A nanobody against ribosomal protein S16

The surface we are looking at is made mostly of beta strands, with an exposed backbone edge and a mix of polar and hydrophobic side chains. It belongs to the 30S ribosomal protein S16 of Streptococcus, and the binder covering it is a nanobody.

Here is the target: MIEIHYLDAYKQERIQTFENKDAAILAFAGCLTLPDYYPVTSITQDGQALDYKGTIGDLYRYLQTLD

And here is the starting design: EVQLVESGGGVVQPGGSLRLSCAASGFTVSTNYMYWYRQAAGIERELIASIYPGGNTLYVDSVKGRFTISRDNSENTMYLQMNSLRAEDTGLYYCAKLRSLRGGHDAPVTPENLVWGQGTLVTVSS

Predicted starting complex, target first:
Amino acid sequence: MIEIHYLDAYKQERIQTFENKDAAILAFAGCLTLPDYYPVTSITQDGQALDYKGTIGDLYRYLQTLD
Amino acid sequence: EVQLVESGGGVVQPGGSLRLSCAASGFTVSTNYMYWYRQAAGIERELIASIYPGGNTLYVDSVKGRFTISRDNSENTMYLQMNSLRAEDTGLYYCAKLRSLRGGHDAPVTPENLVWGQGTLVTVSS
């Protein structure tokens, strides 16, 4: 499971989850629209922390680097 | 059964320090999203600090530089070190754990999505 924590425009922490990496990549490729500038505070894959530093805008490229 | 037990609250003078503990059972602190909240009289609970599975931490502006969240994996315990305490820090302090979520969710982190301890009282008074 992919779990993404980010801050919205009001600095509220929000959580977006996906069943797996492929579901996340598909969502960010087209269906899921989140503002690119929202900062990502944490990503985990199956409970393991990933070393991502950035915003929503770069997630699509980053997720494609995961196994 | 998931349980969170806070301790270490007390009465302290302004400028003083306290260390709160949150002993966890039924889950592993280091692999979960963990939070400290506080509640002053007549106000809703307020998020003050977070520690994430990767060890990174976040603080609200009112406590940055004064409070430090940490954890001890061998004791399965989260801590809040509070320095330079002020009267406005008085309140009931809670630790909390994010509930497990299913895939395909989009939800805010709110009190409804957390598992709570019972709280420990901190009073900052001369």

All structures and outcomes here are computed predictions, and real binding may differ. Residues are numbered sequentially along each chain, without an antibody scheme.

The binder's CDR3 loop runs along target residues Q12 to T17, pairing backbone with backbone. CDR1 and CDR2 cover the target's E13, H5 and the stretch from T41 to T44.

We begin with D106I in CDR3, where the aspartate forms a salt bridge with target R14 and a hydrogen bond with target Y6. Predicted affinity falls. No reliable pose emerges, but a hydrocarbon side chain plausibly suits this polar spot badly.

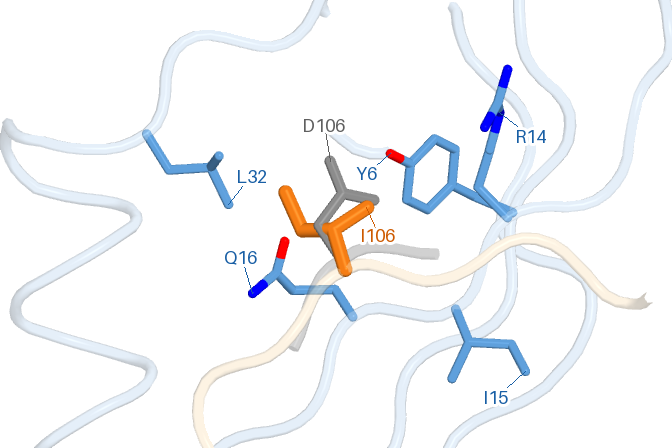
D106I beside target Y6, R14, I15, Q16 and L32, with the old side chain gray, the new one orange and target residues blue. Only one of the repeated predictions is pictured each time, with dashes for its possible hydrogen bonds; some don't hold up in repeat predictions, and the text doesn't count them.

Next come S50N and Y52S in CDR2. S50 only grazes target E13, while Y52 hydrogen-bonds to it and rests against target E13, T41 and S42. This candidate is a poorer predicted binder. Its placement is uncertain, and losing the tyrosine ring is a likely cause, though untested alone.

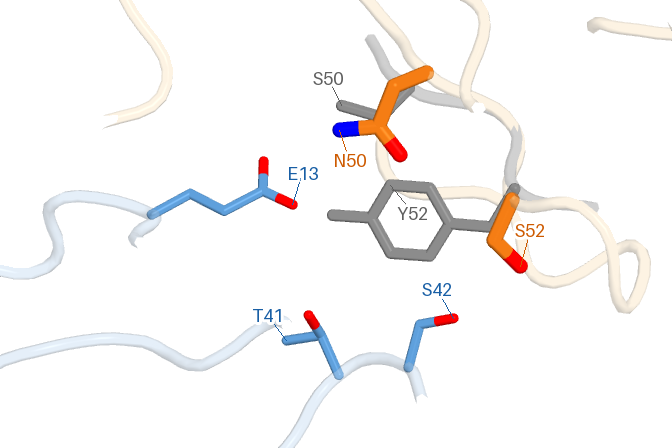
Y52S and S50N near target E13, T41 and S42.

Now take Y52Q with D106L, replacing that same tyrosine and the aspartate paired with target R14. The modelled interaction gets much weaker, and we keep the starting design. There is no dependable pose, perhaps because two separate anchors are disturbed together.

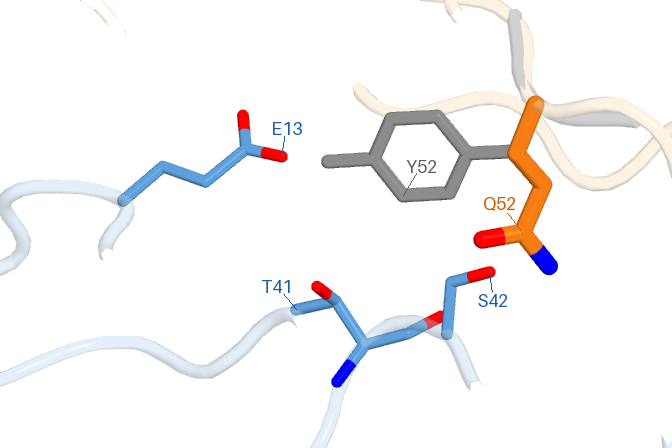
Y52Q, laid onto the earlier design's pose, with target E13, T41 and S42.

G103T and A107I both sit in CDR3. The glycine brushes target M1, T17, F18 and E19, and the alanine pairs its backbone with target I15. Predicted affinity hardly moves, so neither is kept. T103 settles against M1, F18 and E19 and the backbone bond survives, but binder Y35 loses its hold on target E13, which may cancel any gain.

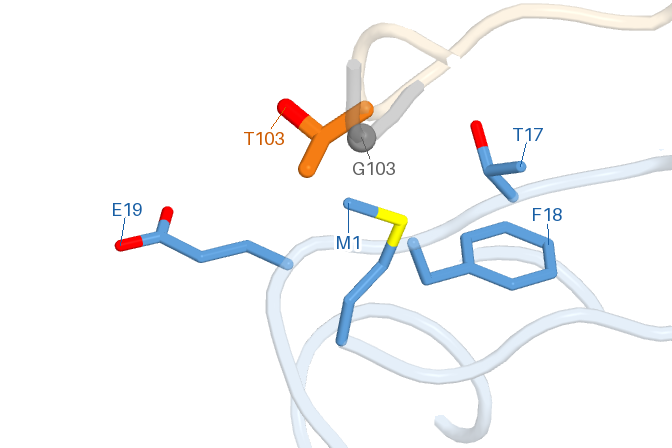
G103T among target M1, T17, F18 and E19.

Consider G54L in CDR2 with P108T in CDR3. G54 just reaches target A49, and P108 lies against target Q12 and R14. The modelled interaction gets stronger, making this the best design so far. L54 now covers the target's A49, L50 and D51, while T108 touches only Q12. Elsewhere, binder L58 and A107 gain packing against target L7 and I15 respectively, and some contacts go, including the bond from binder D106 to target Y6. Added packing may explain the gain, but we cannot credit either mutation alone.

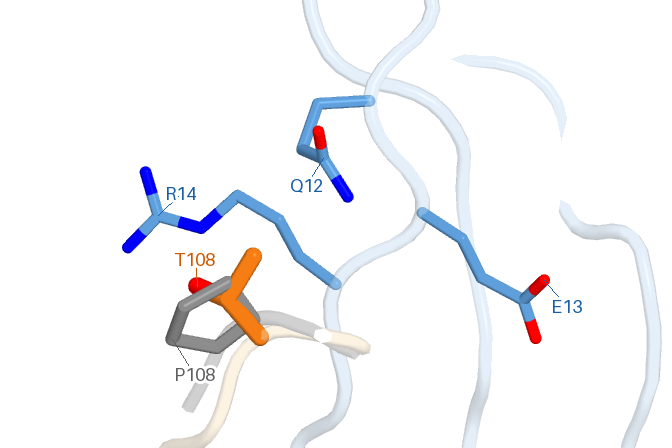
P108T beside target Q12, E13 and R14.

On that new background we try H105G. The histidine bonds to target T17 through its backbone. The result is a poorer predicted binder. Glycine keeps those bonds, yet binder L101 and R102 lose contact with T17, and binder L98 with target I15. Extra flexibility may be loosening the loop.

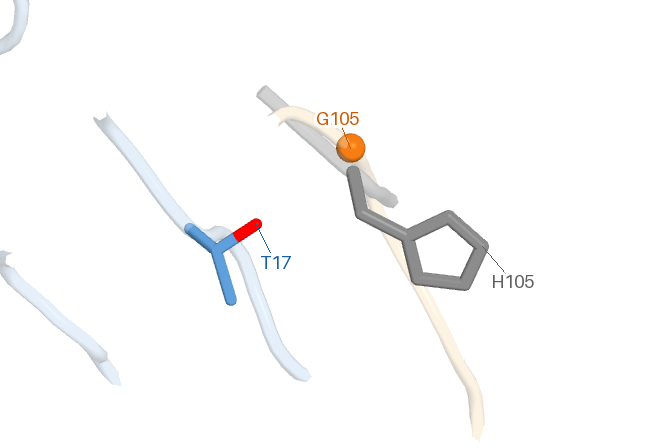
H105G next to target T17.

What about G104V with V109F? G104 makes backbone bonds to target T17, while V109 bonds through its backbone to target Q12 and E13 and nestles against E13 and I15. Predicted affinity falls sharply. The complex cannot be placed with confidence, and one reading is that larger side chains crowd the paired backbones.

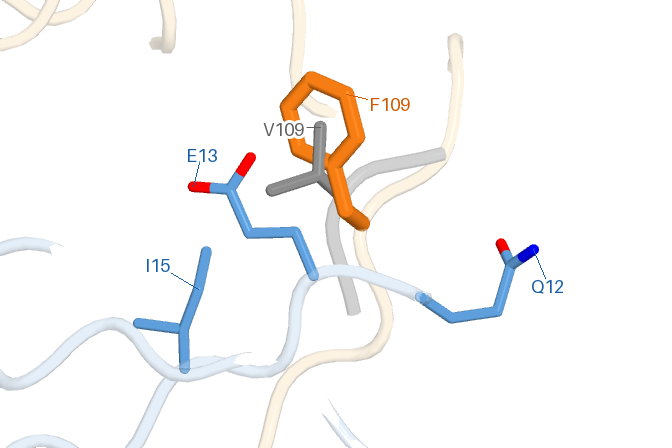
V109F with target Q12, E13 and I15.

D106S changes an aspartate that, in the best design so far, forms a salt bridge with target R14 and both touches and hydrogen-bonds to target Q16. This is a better predicted binder, and we carry it forward. Serine retains only the bond to Q16, so the salt bridge appears dispensable. A small neutral group may cost less to strip of water while still offering the hydrogen bond that isoleucine cannot.

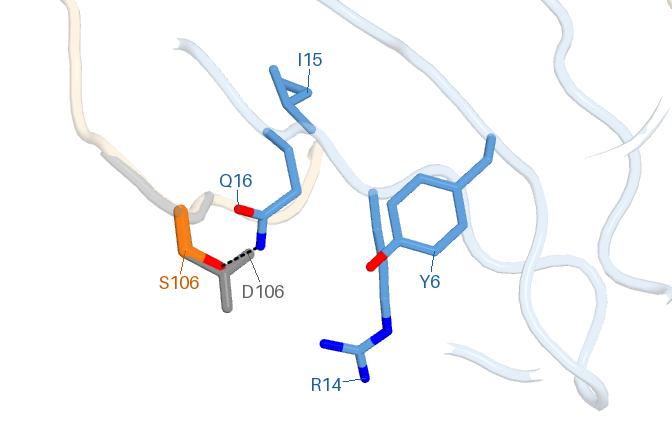
D106S near target Y6, R14, I15 and Q16.

Next, L54G removes the leucine lying on target A49 and D51, and G103A adds a methyl group where glycine skims target M1 and T17 to E19. The modelled interaction is about as strong as before, and neither mutation is adopted. G54 scarcely reaches A49, while A103 rests on M1 and E19. Either the changes offset each other or both matter little.

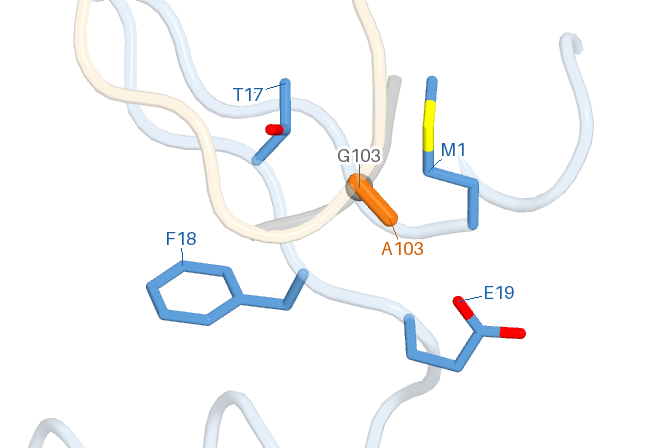
G103A beside target M1, T17, F18 and E19.

Y52W and L101N alter the tyrosine bonded to target E13 and a CDR3 leucine covering target I15 and T17. We get a far poorer predicted binder, with no trustworthy pose. Tryptophan lacks the tyrosine's hydroxyl and asparagine gives up hydrophobic surface, so either could be responsible.

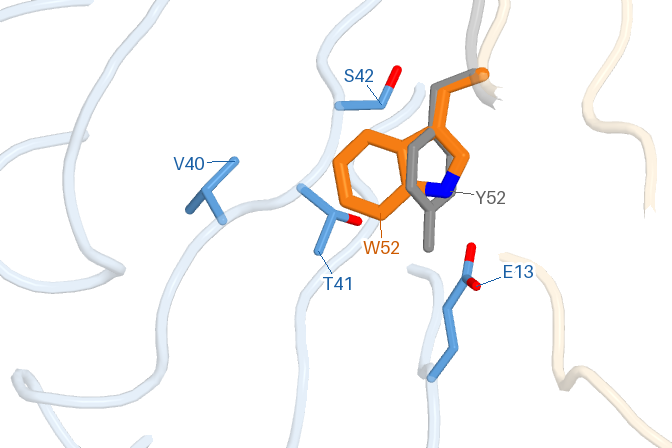
Y52W, laid onto the earlier design's pose, with target E13, V40, T41 and S42.

Now we pair L54N with S106E, changing the leucine on target A49 and D51 and the serine bonded to target Q16. Predicted affinity falls a long way. N54 bonds to the backbone of target T41, and binder N56 loses its own bond there, suggesting that the two compete. E106 makes only glancing contact with target I15 and Q16.

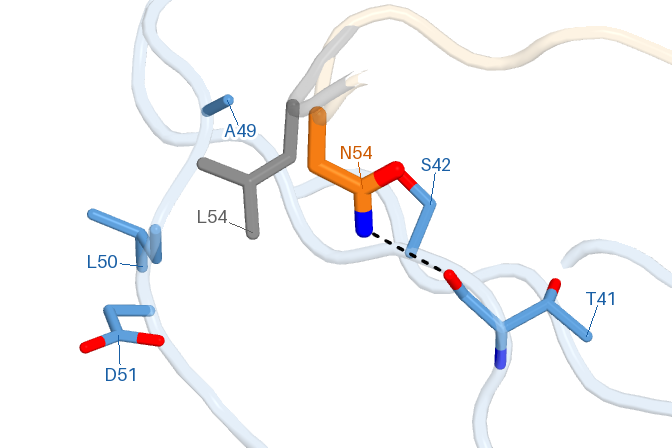
L54N among target T41, S42, A49, L50 and D51.

S106E appears again, now with G103P, so we replace the serine at target Q16 and the glycine near target M1 and E19. Predicted affinity is essentially unchanged, and the best design so far stands. P103 leans on M1 and E19, and E106 on Q16. Glutamate can apparently be tolerated, which points toward L54N in the previous candidate without proving it.

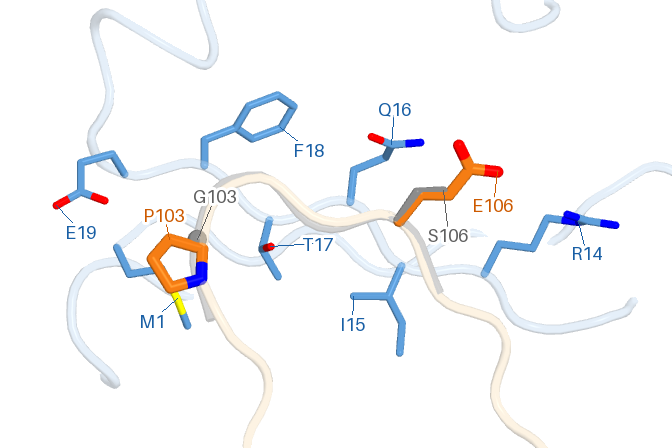
G103P and S106E with target M1 and R14 through E19.

Staying in CDR3, we come to L98R and R102T. L98 sits against target I15, and the backbone of R102 bonds to target T17. The modelled interaction becomes far weaker. Yet both contacts persist, and R98 even adds a salt bridge to target E3 and a hydrogen bond to target H5. The contacts do not explain this result, though burying a charge beside I15 could be costly.

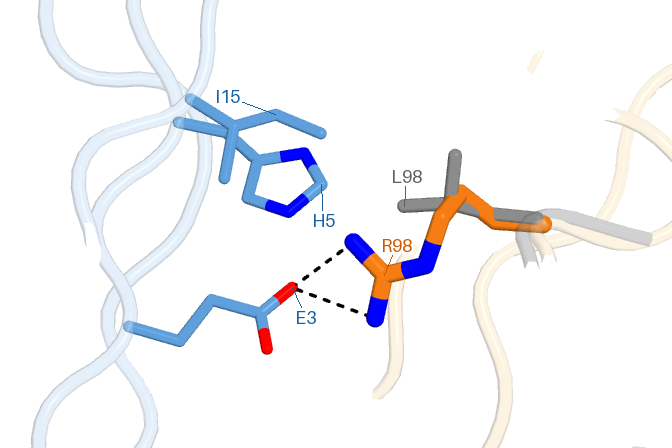
L98R near target E3, H5 and I15.

S106T and A107Y change neighbours: the serine bonded to target Q16, and the alanine that touches target I15 and pairs with its backbone. Predicted affinity rises, and both are carried forward. The hydrogen bonds remain, and Y107 spreads across target I15 and T17, although binder P53 loses contact with target T44. The ring's wider coverage is a plausible reason, but threonine may contribute too.

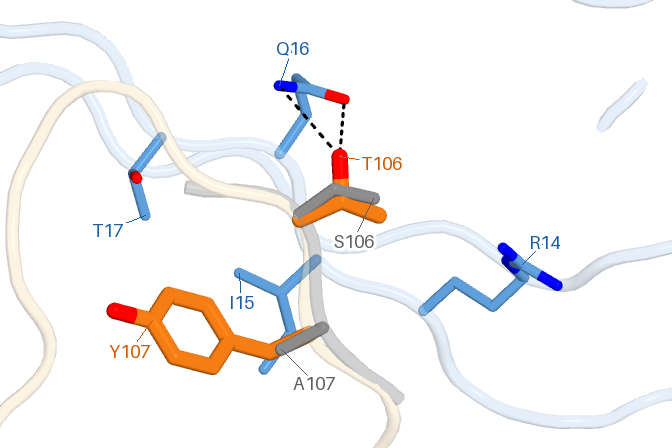
A107Y and S106T along target R14, I15, Q16 and T17.

Take Y33L with G103W. Y33, in CDR1, lies against target H5 and S42 and hydrogen-bonds to the serine, while G103 lightly touches the patch around target M1. This candidate is a much poorer predicted binder. Without a credible pose, we can only suspect the lost tyrosine contacts, the bulk of tryptophan, or both.

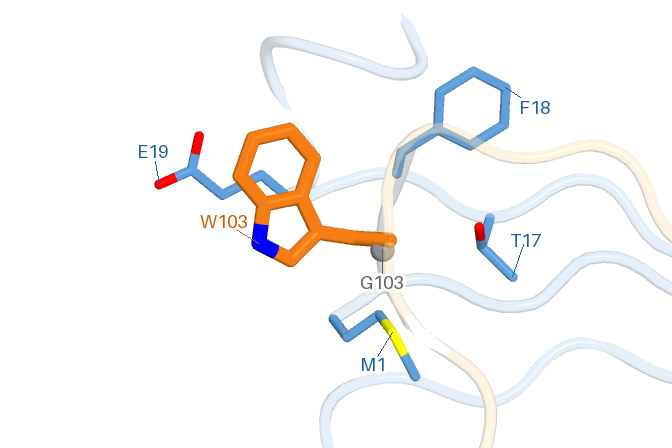
G103W beside target M1, T17, F18 and E19.

Y33Q and L98E replace that tyrosine at target H5 and S42 and the leucine on target I15. There is a large fall in predicted affinity, and the binder's position is unresolved. Losing the ring may hurt, as may putting a charge next to I15 again.

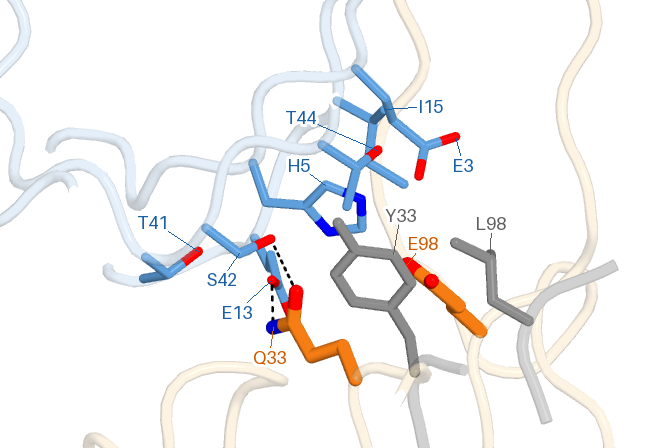
Y33Q and L98E with target E3, H5, E13, I15, T41, S42 and T44.

Y35F removes the hydroxyl from a CDR1 tyrosine that touches and hydrogen-bonds to target E13, while G104H enlarges the glycine paired with target T17. The modelled interaction weakens greatly, leaving no convincing pose. Phenylalanine cannot make that side-chain bond, and position 104 may have no room to spare, but the two effects are not separated.

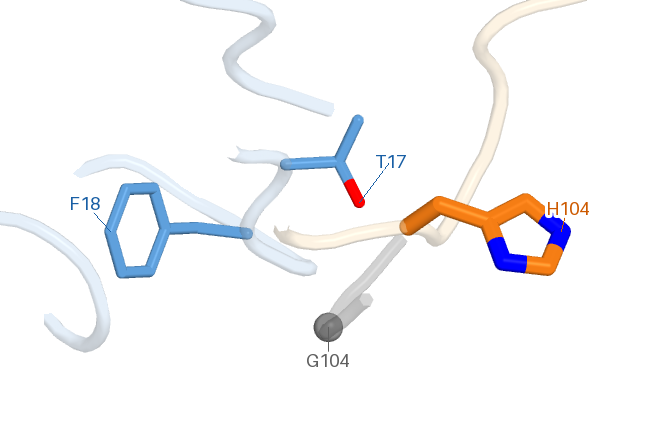
G104H, laid onto the earlier design's pose, with target T17 and F18.

The best design overall carries G54L, D106T, A107Y and P108T, and it is a far better predicted binder than the start, with a confidently modelled interface.

Here is its sequence: EVQLVESGGGVVQPGGSLRLSCAASGFTVSTNYMYWYRQAAGIERELIASIYPLGNTLYVDSVKGRFTISRDNSENTMYLQMNSLRAEDTGLYYCAKLRSLRGGHTYTVTPENLVWGQGTLVTVSS

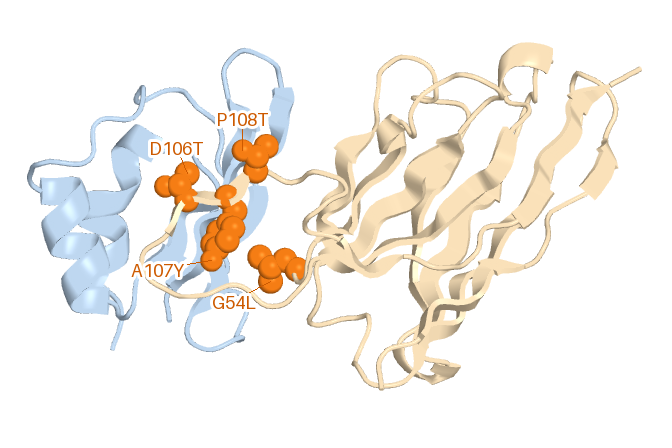
The whole final complex, with the target pale blue, the binder pale orange and the side chains that differ from the start as orange spheres.

So what does this target want? The predictions favor a CDR3 whose backbone at 104, 107 and 109 pairs with target T17, I15 and E13. Around that strand they favor leucines at binder positions 98 and 101, valine at 109, and a small hydroxyl side chain at 106 facing target Q16. Tyrosine at 107, leucine at 54 and threonine at 108 all belong to improved candidates, though none is tested alone. The binder's Y33, Y35 and Y52 complete the interface, offering both rings and hydrogen bonds to target S42 and E13.

Binder position 103 seems to accept modest side chains without clear benefit. Single mutations argue against isoleucine at 106 and glycine at 105. Less directly, paired mutations argue against replacing those three tyrosines, enlarging 104 or 109, placing a charge at 98, or putting asparagine at 54.